# A nanobody against a fungal CENP-V/GFA domain

A binder at this site has to satisfy several kinds of chemistry at once. Nonpolar side chains on the target's strands lie near an arginine and a glutamate, and beside them run loops rich in glycine, alanine and threonine, with backbone groups open to hydrogen bonding. The problem is to cover the nonpolar surface while leaving the polar groups with partners, whether from protein or water.

The target is a CENP-V/GFA domain-containing protein from Agaricineae, possibly just one domain of it: MSEEKTYHANCLCSEVKFTLQGEPFHFVICHCRNCKQVAGSAFMANAMFKPAQVKVIEGRDLIKEYADSNTLTGNTISRSFCSKCGSTLFIAPAGGGIIITHPSLIEETVAWVPKKEFHNDQRWPWVKEITFQPKKKAKL

The starting binder is a 115-residue nanobody (VHH): QVQLQESGGGLVQPGGSLRLSCAASGSISSLFFVGWYRQPPGKQREWVATIWSNGIINYADSVKGRFAISRDNAKNTVYLQMNDLKPEDTAVYYCNAFQNLLFSWGQGTQVTVSS

Co-folded model of the target and the binder:
């Protein structure tokens, strides 16, 4: 079995704690209005994992969900947050099979680079399109 | 963690109907959503339908208009009414539930659509 890095993440109040086993299979920036509202920001950074990679280790009873049915795709998604501090934690689409979380919650420094931007037609004019540079490989 | 048990699978001719049941060990009204997935022979598990705690329902395009998901909170049971069944609907059908970022899965029930 492979040795996969374990990342440790927590909400703002640190009462919800979870681990991520290994790397996200996809990482994107979303400019839709709903993501901006939730993030309080010009976009949301969404790292995508299989459910088996995500393990809540503390504070599961503080995690609450909102069913966001007014989405640009028309699909209902679950938006999870900490009920004590309000930190946005996870997105889980109705189709299942993925859990999305946000690298800003992770304690460790991550080298992950987003692959693309979603809903660019809703990007605020003062936000430049992000140029994603390839990760430099370590020399052998 | 809620325990889920599917029932109601079986052999049915094309054009026929079946109703699947998903019984929960605890209160189904406390779950954020309950859904159905299926795994056709030799293929990956695919989503079928979801009923959300607020009453919203979503269907995969392949079953829309033929399948109907519903819930009975008093019986702690979610149903999948499958009408106008086709050979392509042959699969093991799984119930799942979600609450507090925890997915719970049933053991599955076989549906076979064959003449």
């Amino acid at each position: 079995m492979s040795e996969e890095k374990t990342y440790h993440a927590n909400c703002l109040c640190s009462e919800v704690k979870f681990t991520l086993q290994g790397e996200p299979f996809h990482f994107v920036i979303c400019h839709c209005r709903n993501c901006k509202q939730v993030a309080g920001s010009a976009f949301m950074a969404n790292a995508m994992f299989k459910p088996a990679q995500v393990k809540v280790i503390e504070g599961r009873d503080l995690i609450k969900e909102y069913a966001d049915s007014n989405t640009l795709t028309g699909n209902t998604i679950s938006r999870s947050f900490c009920s004590k501090c309000g930190s946005t934690l996870f997105i889980a689409p109705a189709g299942g099979g993925i859990i999305i979380t946000h690298p800003s919650l992770i304690e460790e420094t991550v080298a992950w680079v987003p692959k693309k931007e979603f809903h660019n037609d809703q990007r605020w004019p003062w936000v430049k399109e992000i140029t994603f540079q390839p990760k430099k490989k370590a020399k052998l | 963690q809620v325990q889920l048990q599917e029932s109601g699978g079986g052999l049915v001719q094309p054009g026929g109907s079946l109703r699947l049941s998903c019984a929960a060990s605890g209160s189904i009204s406390s779950l954020f959503f309950v859904g159905w997935y299926r795994q056709p022979p030799g293929k990956q598990r695919e989503w079928v339908a979801t009923i959300w705690s607020n009453g919203i329902i979503n269907y995969a395009d392949s079953v829309k208009g033929r399948f109907a998901i519903s819930r009975d909170n008093a019986k702690n049971t979610v149903y999948l009414q499958m009408n106008d069944l086709k050979p392509e609907d042959t699969a093991v059908y799984y119930c799942n539930a979600f609450q507090n970022l925890l997915f719970s899965w049933g053991q599955g029930t076989q549906v076979t659509v064959s003449s």

All structures and binding effects described here are predicted by computation, and none has been measured in a laboratory. Residues are numbered sequentially along each chain, without an antibody numbering scheme. Edits are always to the binder, and each round is compared with the reference, the best design up to that point.

In the starting model, the binder's CDR3 runs past target R60 and E65 and sets L101 and F103 against a nonpolar patch that includes target P51, F90 and I99. CDR1 and CDR2 cover the region around target A67 and S78, while framework residues Y37 and W47 meet the target loop from A94 to G96.

## The three CDRs across the site

Round 1 combines W52N, F98Y and L102D, and the result is a better predicted binder. In CDR2, W52 lies across target A67, T76, I77, S78 and A94, whereas the small N52 only grazes A67. The pose shifts, and binder F33 picks up target T76, I77 and S78, although the framework loses some contact with the A94 to G96 loop.

In CDR3, F98 rests against target E65. Y98 keeps that contact, adds a hydrogen bond to E65 and reaches target S78 and A92. Tyrosine makes chemical sense here, since its hydroxyl offers the carboxylate a partner. D102 gives up the leucine's contact with target R60 and finds no lasting replacement. The gain cannot be assigned to one edit, and all three enter the reference.

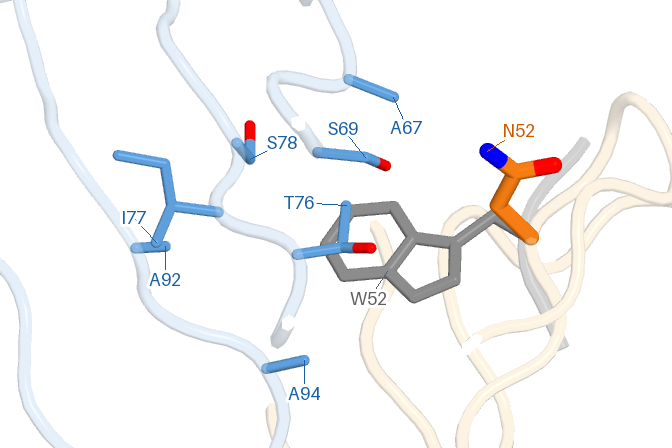
W52N is shown near target A67, T76, I77, S78 and A94, with the old side chain in gray, the new one in orange and target residues in blue. Here and below, any dashes link polar atoms that lie close in one sampled model; the text follows the consensus of the predictions, so the two can differ.

Round 2 makes N100L and D102E in CDR3, which together are predicted to strengthen binding. In the reference, N100 hydrogen-bonds to target R60 through its backbone. L100 keeps that bond, makes another from its backbone to target E65, and lies against R60, I63 and E65. Charged residues have nonpolar stretches in their side chains, so leucine can be a reasonable neighbour for them. E102, one carbon longer than the unengaged aspartate, forms a salt bridge with target R60. Either change could contribute, and both are carried forward.

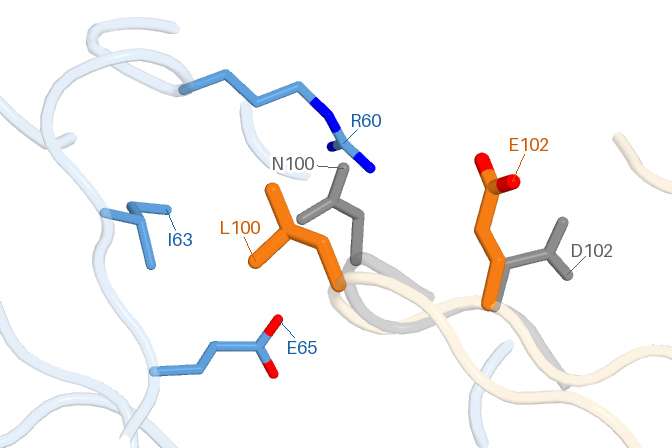
N100L and D102E are shown with target R60, I63 and E65.

Round 3 tests F33L in CDR1, and it scores above the reference. F33 touches target T76, I77, S78 and A94, while L33 retains only T76 and A94. The contacts alone do not explain the gain. One possibility is that leucine fits between the two target loops more easily than a rigid ring does. L33 joins the reference.

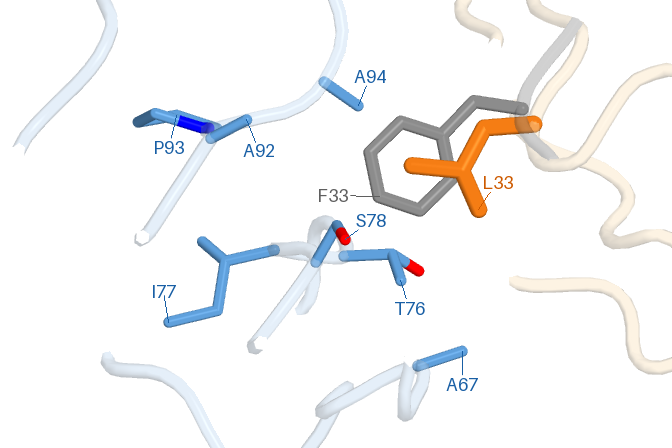
F33L is shown among target T76, I77, S78 and A94.

## Around target A67 and R60

Round 4 pairs N52K with L100R and gives a predicted loss. Where N52 only brushes target A67, K52 lies against A67 and T76 and hydrogen-bonds to target S69. R100 gains a salt bridge with target D61, but loses the leucine's contacts with I63 and E65, including the backbone bond to E65. It also brings a positive charge close to target R60. Repulsion and lost packing may outweigh the new polar contacts, though the lysine's share is unknown. Neither edit is kept.

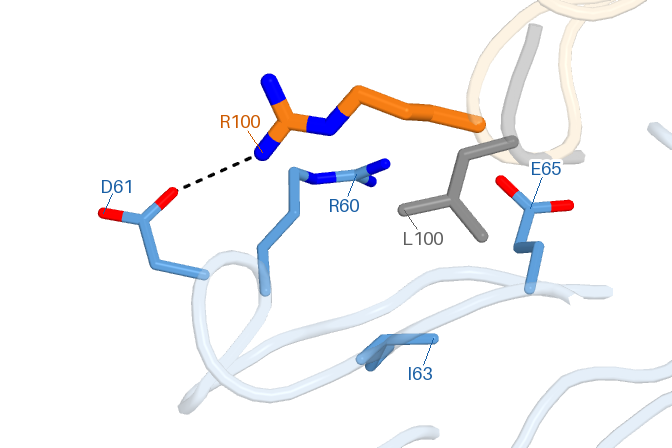
L100R is shown with target R60, D61, I63 and E65.

Round 5 introduces F32A and L100Y, yielding a much poorer predicted binder. In the reference, F32 of CDR1 covers target E65, Y66, A67 and S78, and L100 meets E65 as well. The edited complex cannot be modelled with confidence, so there are no new contacts to interpret. Alanine removes most of one side chain, and tyrosine may be too bulky in place of the other, but the two effects cannot be separated. The reference stands.

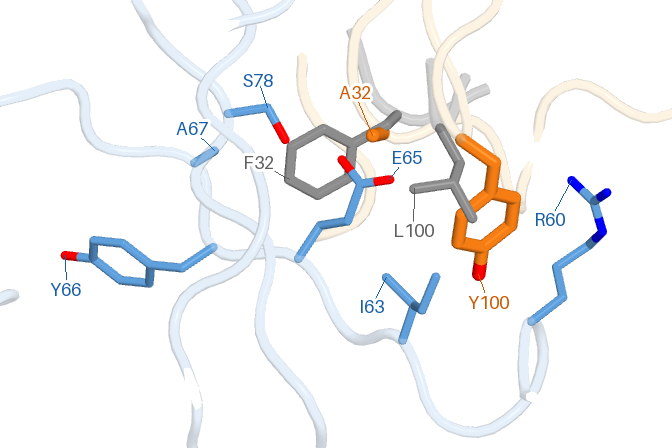
L100Y and F32A are shown with target R60, I63, E65, Y66, A67 and S78.

## CDR3 along the nonpolar patch and its rim

In round 6, L101E scores far below the reference. L101 sits on target F90 and I99. With glutamate there, the nanobody adopts a different pose, in which E101 touches target C32 and C35 and forms a salt bridge with target R79. Burying a carboxylate against nonpolar side chains strips away its water without compensation, which probably makes the original pose unfavorable. The leucine stays.

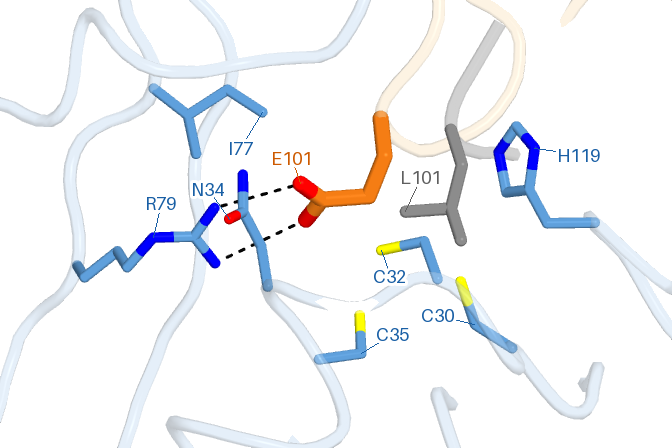
L101E is shown near target C32, C35 and R79, with the old binder laid onto the new pose.

Round 7 brings F103W, a predicted gain. F103 contacts target P51 and I99. W103 keeps both, extends to target A92 and G96, and hydrogen-bonds to the backbone of target P93 and A94. Tryptophan offers a broader ring and an NH donor, which appears to suit a spot where nonpolar surface meets exposed backbone. Binder Y37 loses a hydrogen bond to the backbone of target A94, but the balance favors W103, and it is carried forward.

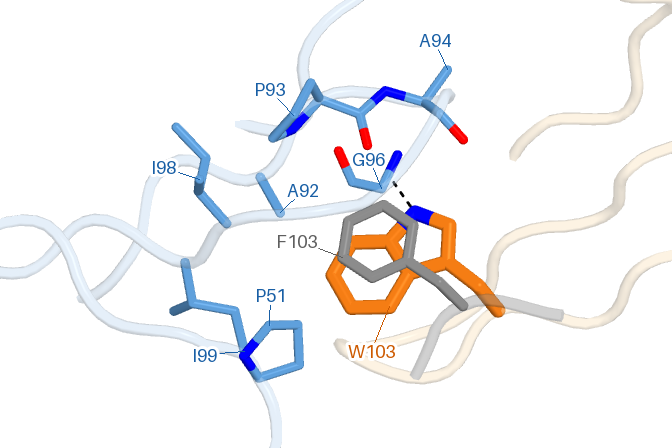
F103W is shown with target P51, A92, P93, A94, G96 and I99.

Round 8 tries E102L, which leaves predicted binding about the same. In the current reference, E102 has only marginal contact with target R60, and L102 has no consistent target partner. The salt bridge seen in round 2 therefore seems dispensable. E102 remains.

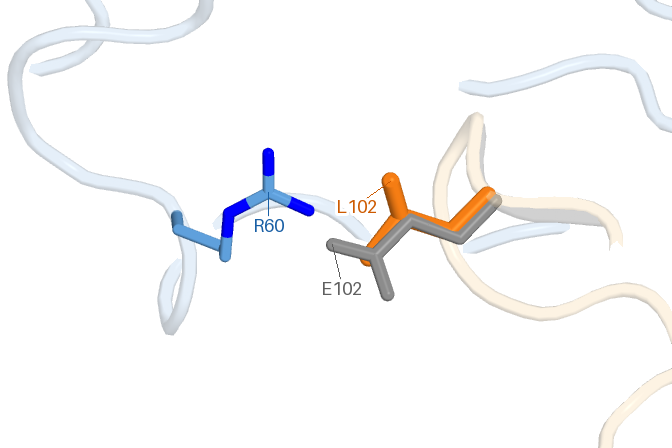
E102L is shown with target R60.

The edit in round 9, L101F, is predicted to weaken binding greatly. Like leucine, phenylalanine lies on target F90 and I99, and it also reaches target V54 and V56. These added contacts do not account for the loss, though the larger, flat ring may fit the patch awkwardly. Read alongside L101E, this suggests that the position needs both nonpolar character and a particular shape. L101 is retained.

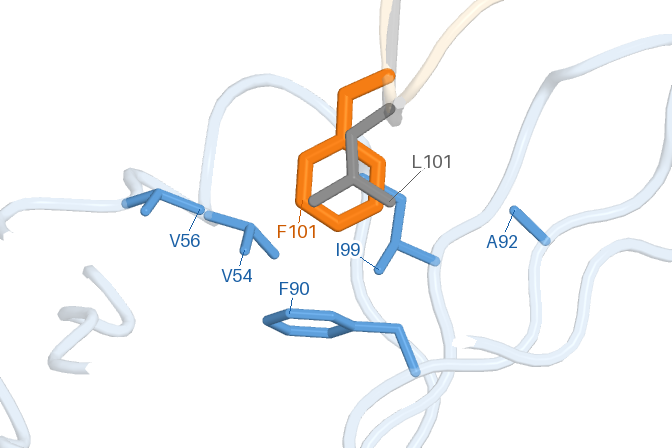
L101F is shown with target V54, V56, F90 and I99.

## CDR1 and its neighbours in CDR3

Round 10 combines L33Y, Q99H and L100I, for a large predicted loss. L33 touches target T76 and A94, whereas Y33 hydrogen-bonds to the backbone of target T76, A92 and A94 and lies against P93 and A94. H99, like the glutamine before it, hardly engages the target, and I100 has the same partners as L100.

The pose shifts, however. Binder L101 gains target V56, but W47 loses target G74 and N75, and N58 loses a hydrogen bond to target S69. The tyrosine may be displacing the binder, which would agree with the preference for leucine over a ring in round 3, but it is not tested alone. All three edits are dropped.

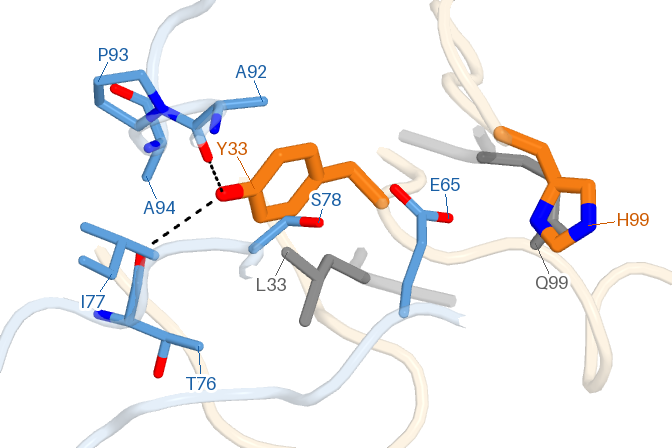
L33Y and Q99H are shown with target E65, T76, A92, P93 and A94.

Round 11 makes Q99R in CDR3, and it scores level with the reference. Q99 only skims target E65, and R99 is similarly peripheral to E65 and R60. No salt bridge forms, so the added charge seems to have little to act on. The reference is unchanged.

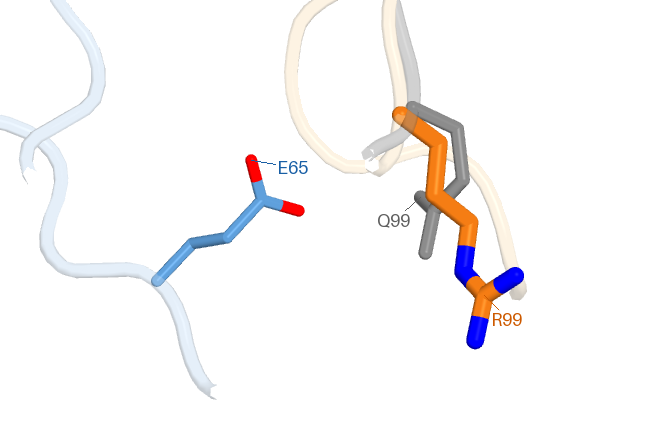
Q99R is shown with target E65.

Round 12 joins F32L and V34M in CDR1 with Q99R, producing a better predicted binder. L32 retains the phenylalanine's contacts with target E65, A67 and S78 and lets go of Y66. Neither valine nor methionine at 34 has a steady target contact, and R99 remains peripheral. Elsewhere, binder N96 gains a hydrogen bond to the backbone of target A94. Since Q99R alone is neutral, the gain probably involves one or both CDR1 edits, perhaps through a small adjustment in how the loops sit. All three enter the reference.

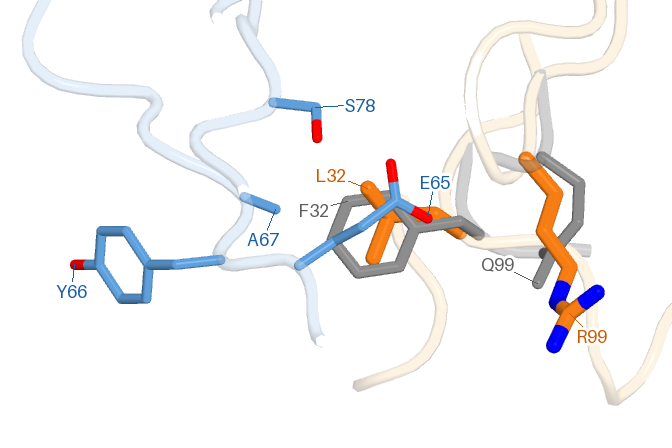
F32L and Q99R are shown with target E65, Y66, A67 and S78.

Round 13 applies L33Y, N96A and L101D, and the design scores far below the reference. No reliable pose emerges. The edits replace the leucine on target T76 and A94, remove the amide that bonds to A94, and put a carboxylate in place of the leucine on target F90 and I99. By analogy with L101E, the aspartate could be enough to cause the loss, although the others may add to it. None is kept.

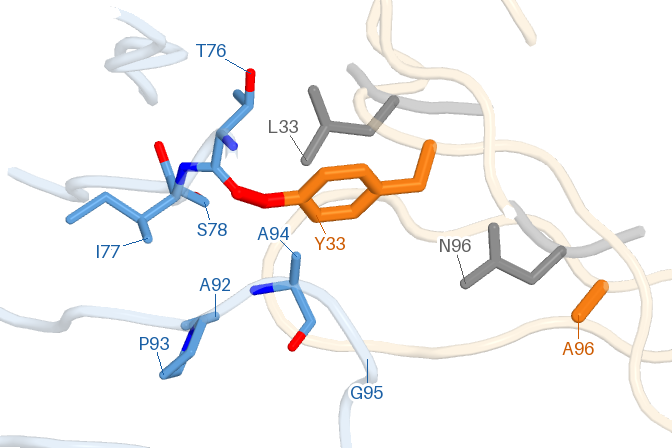
L33Y and N96A are shown with target T76, P93, A94 and G95.

Round 14 pairs L33W with W103F, and the outcome is a far poorer predicted binder. W33 adds target S78 and P93 to the leucine's contacts. F103 keeps target P51, G96 and I99, but loses A92 and the hydrogen bonds to the backbone of P93 and A94. Binder N96 also loses its bond to A94, while CDR2 gains contacts with target S69 and G74. Reversing round 7 probably accounts for part of the loss, and crowding at position 33 may contribute. The reference holds.

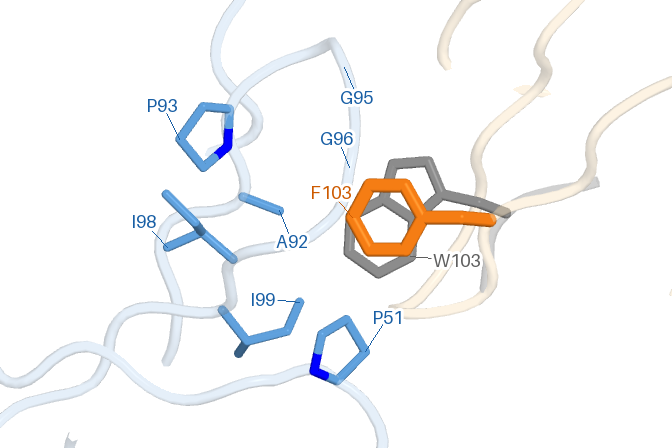
W103F is shown with target P51, A92, P93, G96 and I99.

## CDR2 and the framework

Round 15 tests N58W in CDR2, which is predicted to weaken binding sharply. N58 sits at the fringe of target S69, G74 and T76. W58 hydrogen-bonds to S69 and presses against S69 and T76, and binder T50 also gains contact with T76. Meanwhile, framework Y37 and W47 both lose their hydrogen bonds to target N75, and W47 no longer rests against it. The large ring apparently makes its own contacts at the framework's expense. N58 stays.

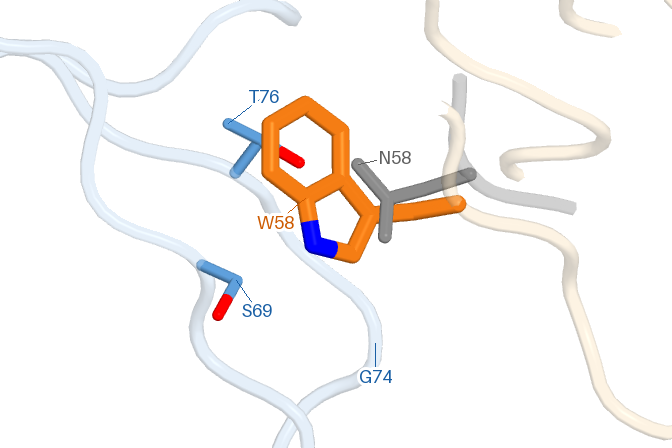
N58W is shown with target S69, G74 and T76.

## What this target wants from a binder

The best design is the reference from round 12. It carries F32L, F33L, V34M, W52N, F98Y, Q99R, N100L, L102E and F103W, has a confidently modelled interface, and is a far better predicted binder than the start.

Its sequence is: QVQLQESGGGLVQPGGSLRLSCAASGSISSLLLMGWYRQPPGKQREWVATINSNGIINYADSVKGRFAISRDNAKNTVYLQMNDLKPEDTAVYYCNAYRLLEWSWGQGTQVTVSS

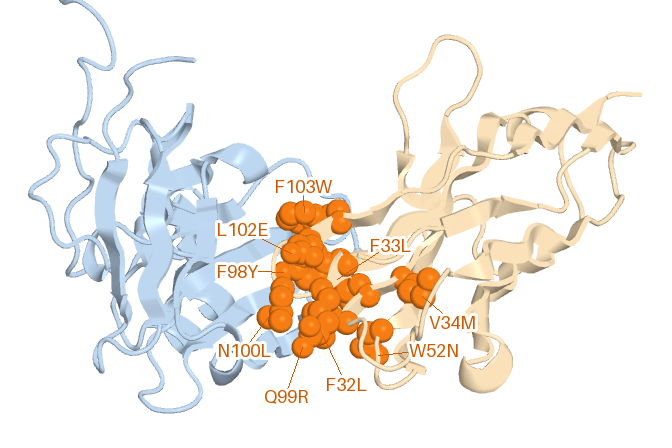
The whole final complex is shown with the target in pale blue, the binder in pale orange and the side chains that differ from the start as orange spheres.

The predictions favor a CDR3 closely matched to the nonpolar patch. Binder position 101 needs leucine on target F90 and I99, with both an acid and an aromatic ring predicted to be very costly. Position 103 prefers tryptophan, which covers target P51 and I99 while bonding to the neighbouring loop's backbone. Around target E65, the best model uses Y98 for a side-chain hydrogen bond and L100 for packing and backbone bonds, though neither edit is tested alone. Arginine and tyrosine at 100 appear only in designs with predicted losses.

In CDR1, the predictions favor moderate nonpolar side chains: leucine at 33 between target T76 and A94 and, less certainly, leucine at 32 over target A67 and S78. Rings at 33 are best avoided, as is tryptophan at 58, so that binder Y37, W47 and T50 can keep their hydrogen bonds to target N75. Positions 99 and 102 tolerate the single substitutions tried. Across this site, added bulk or a new salt bridge is no assurance of stronger predicted binding, and the models favor side chains that fit without disturbing their neighbours' contacts.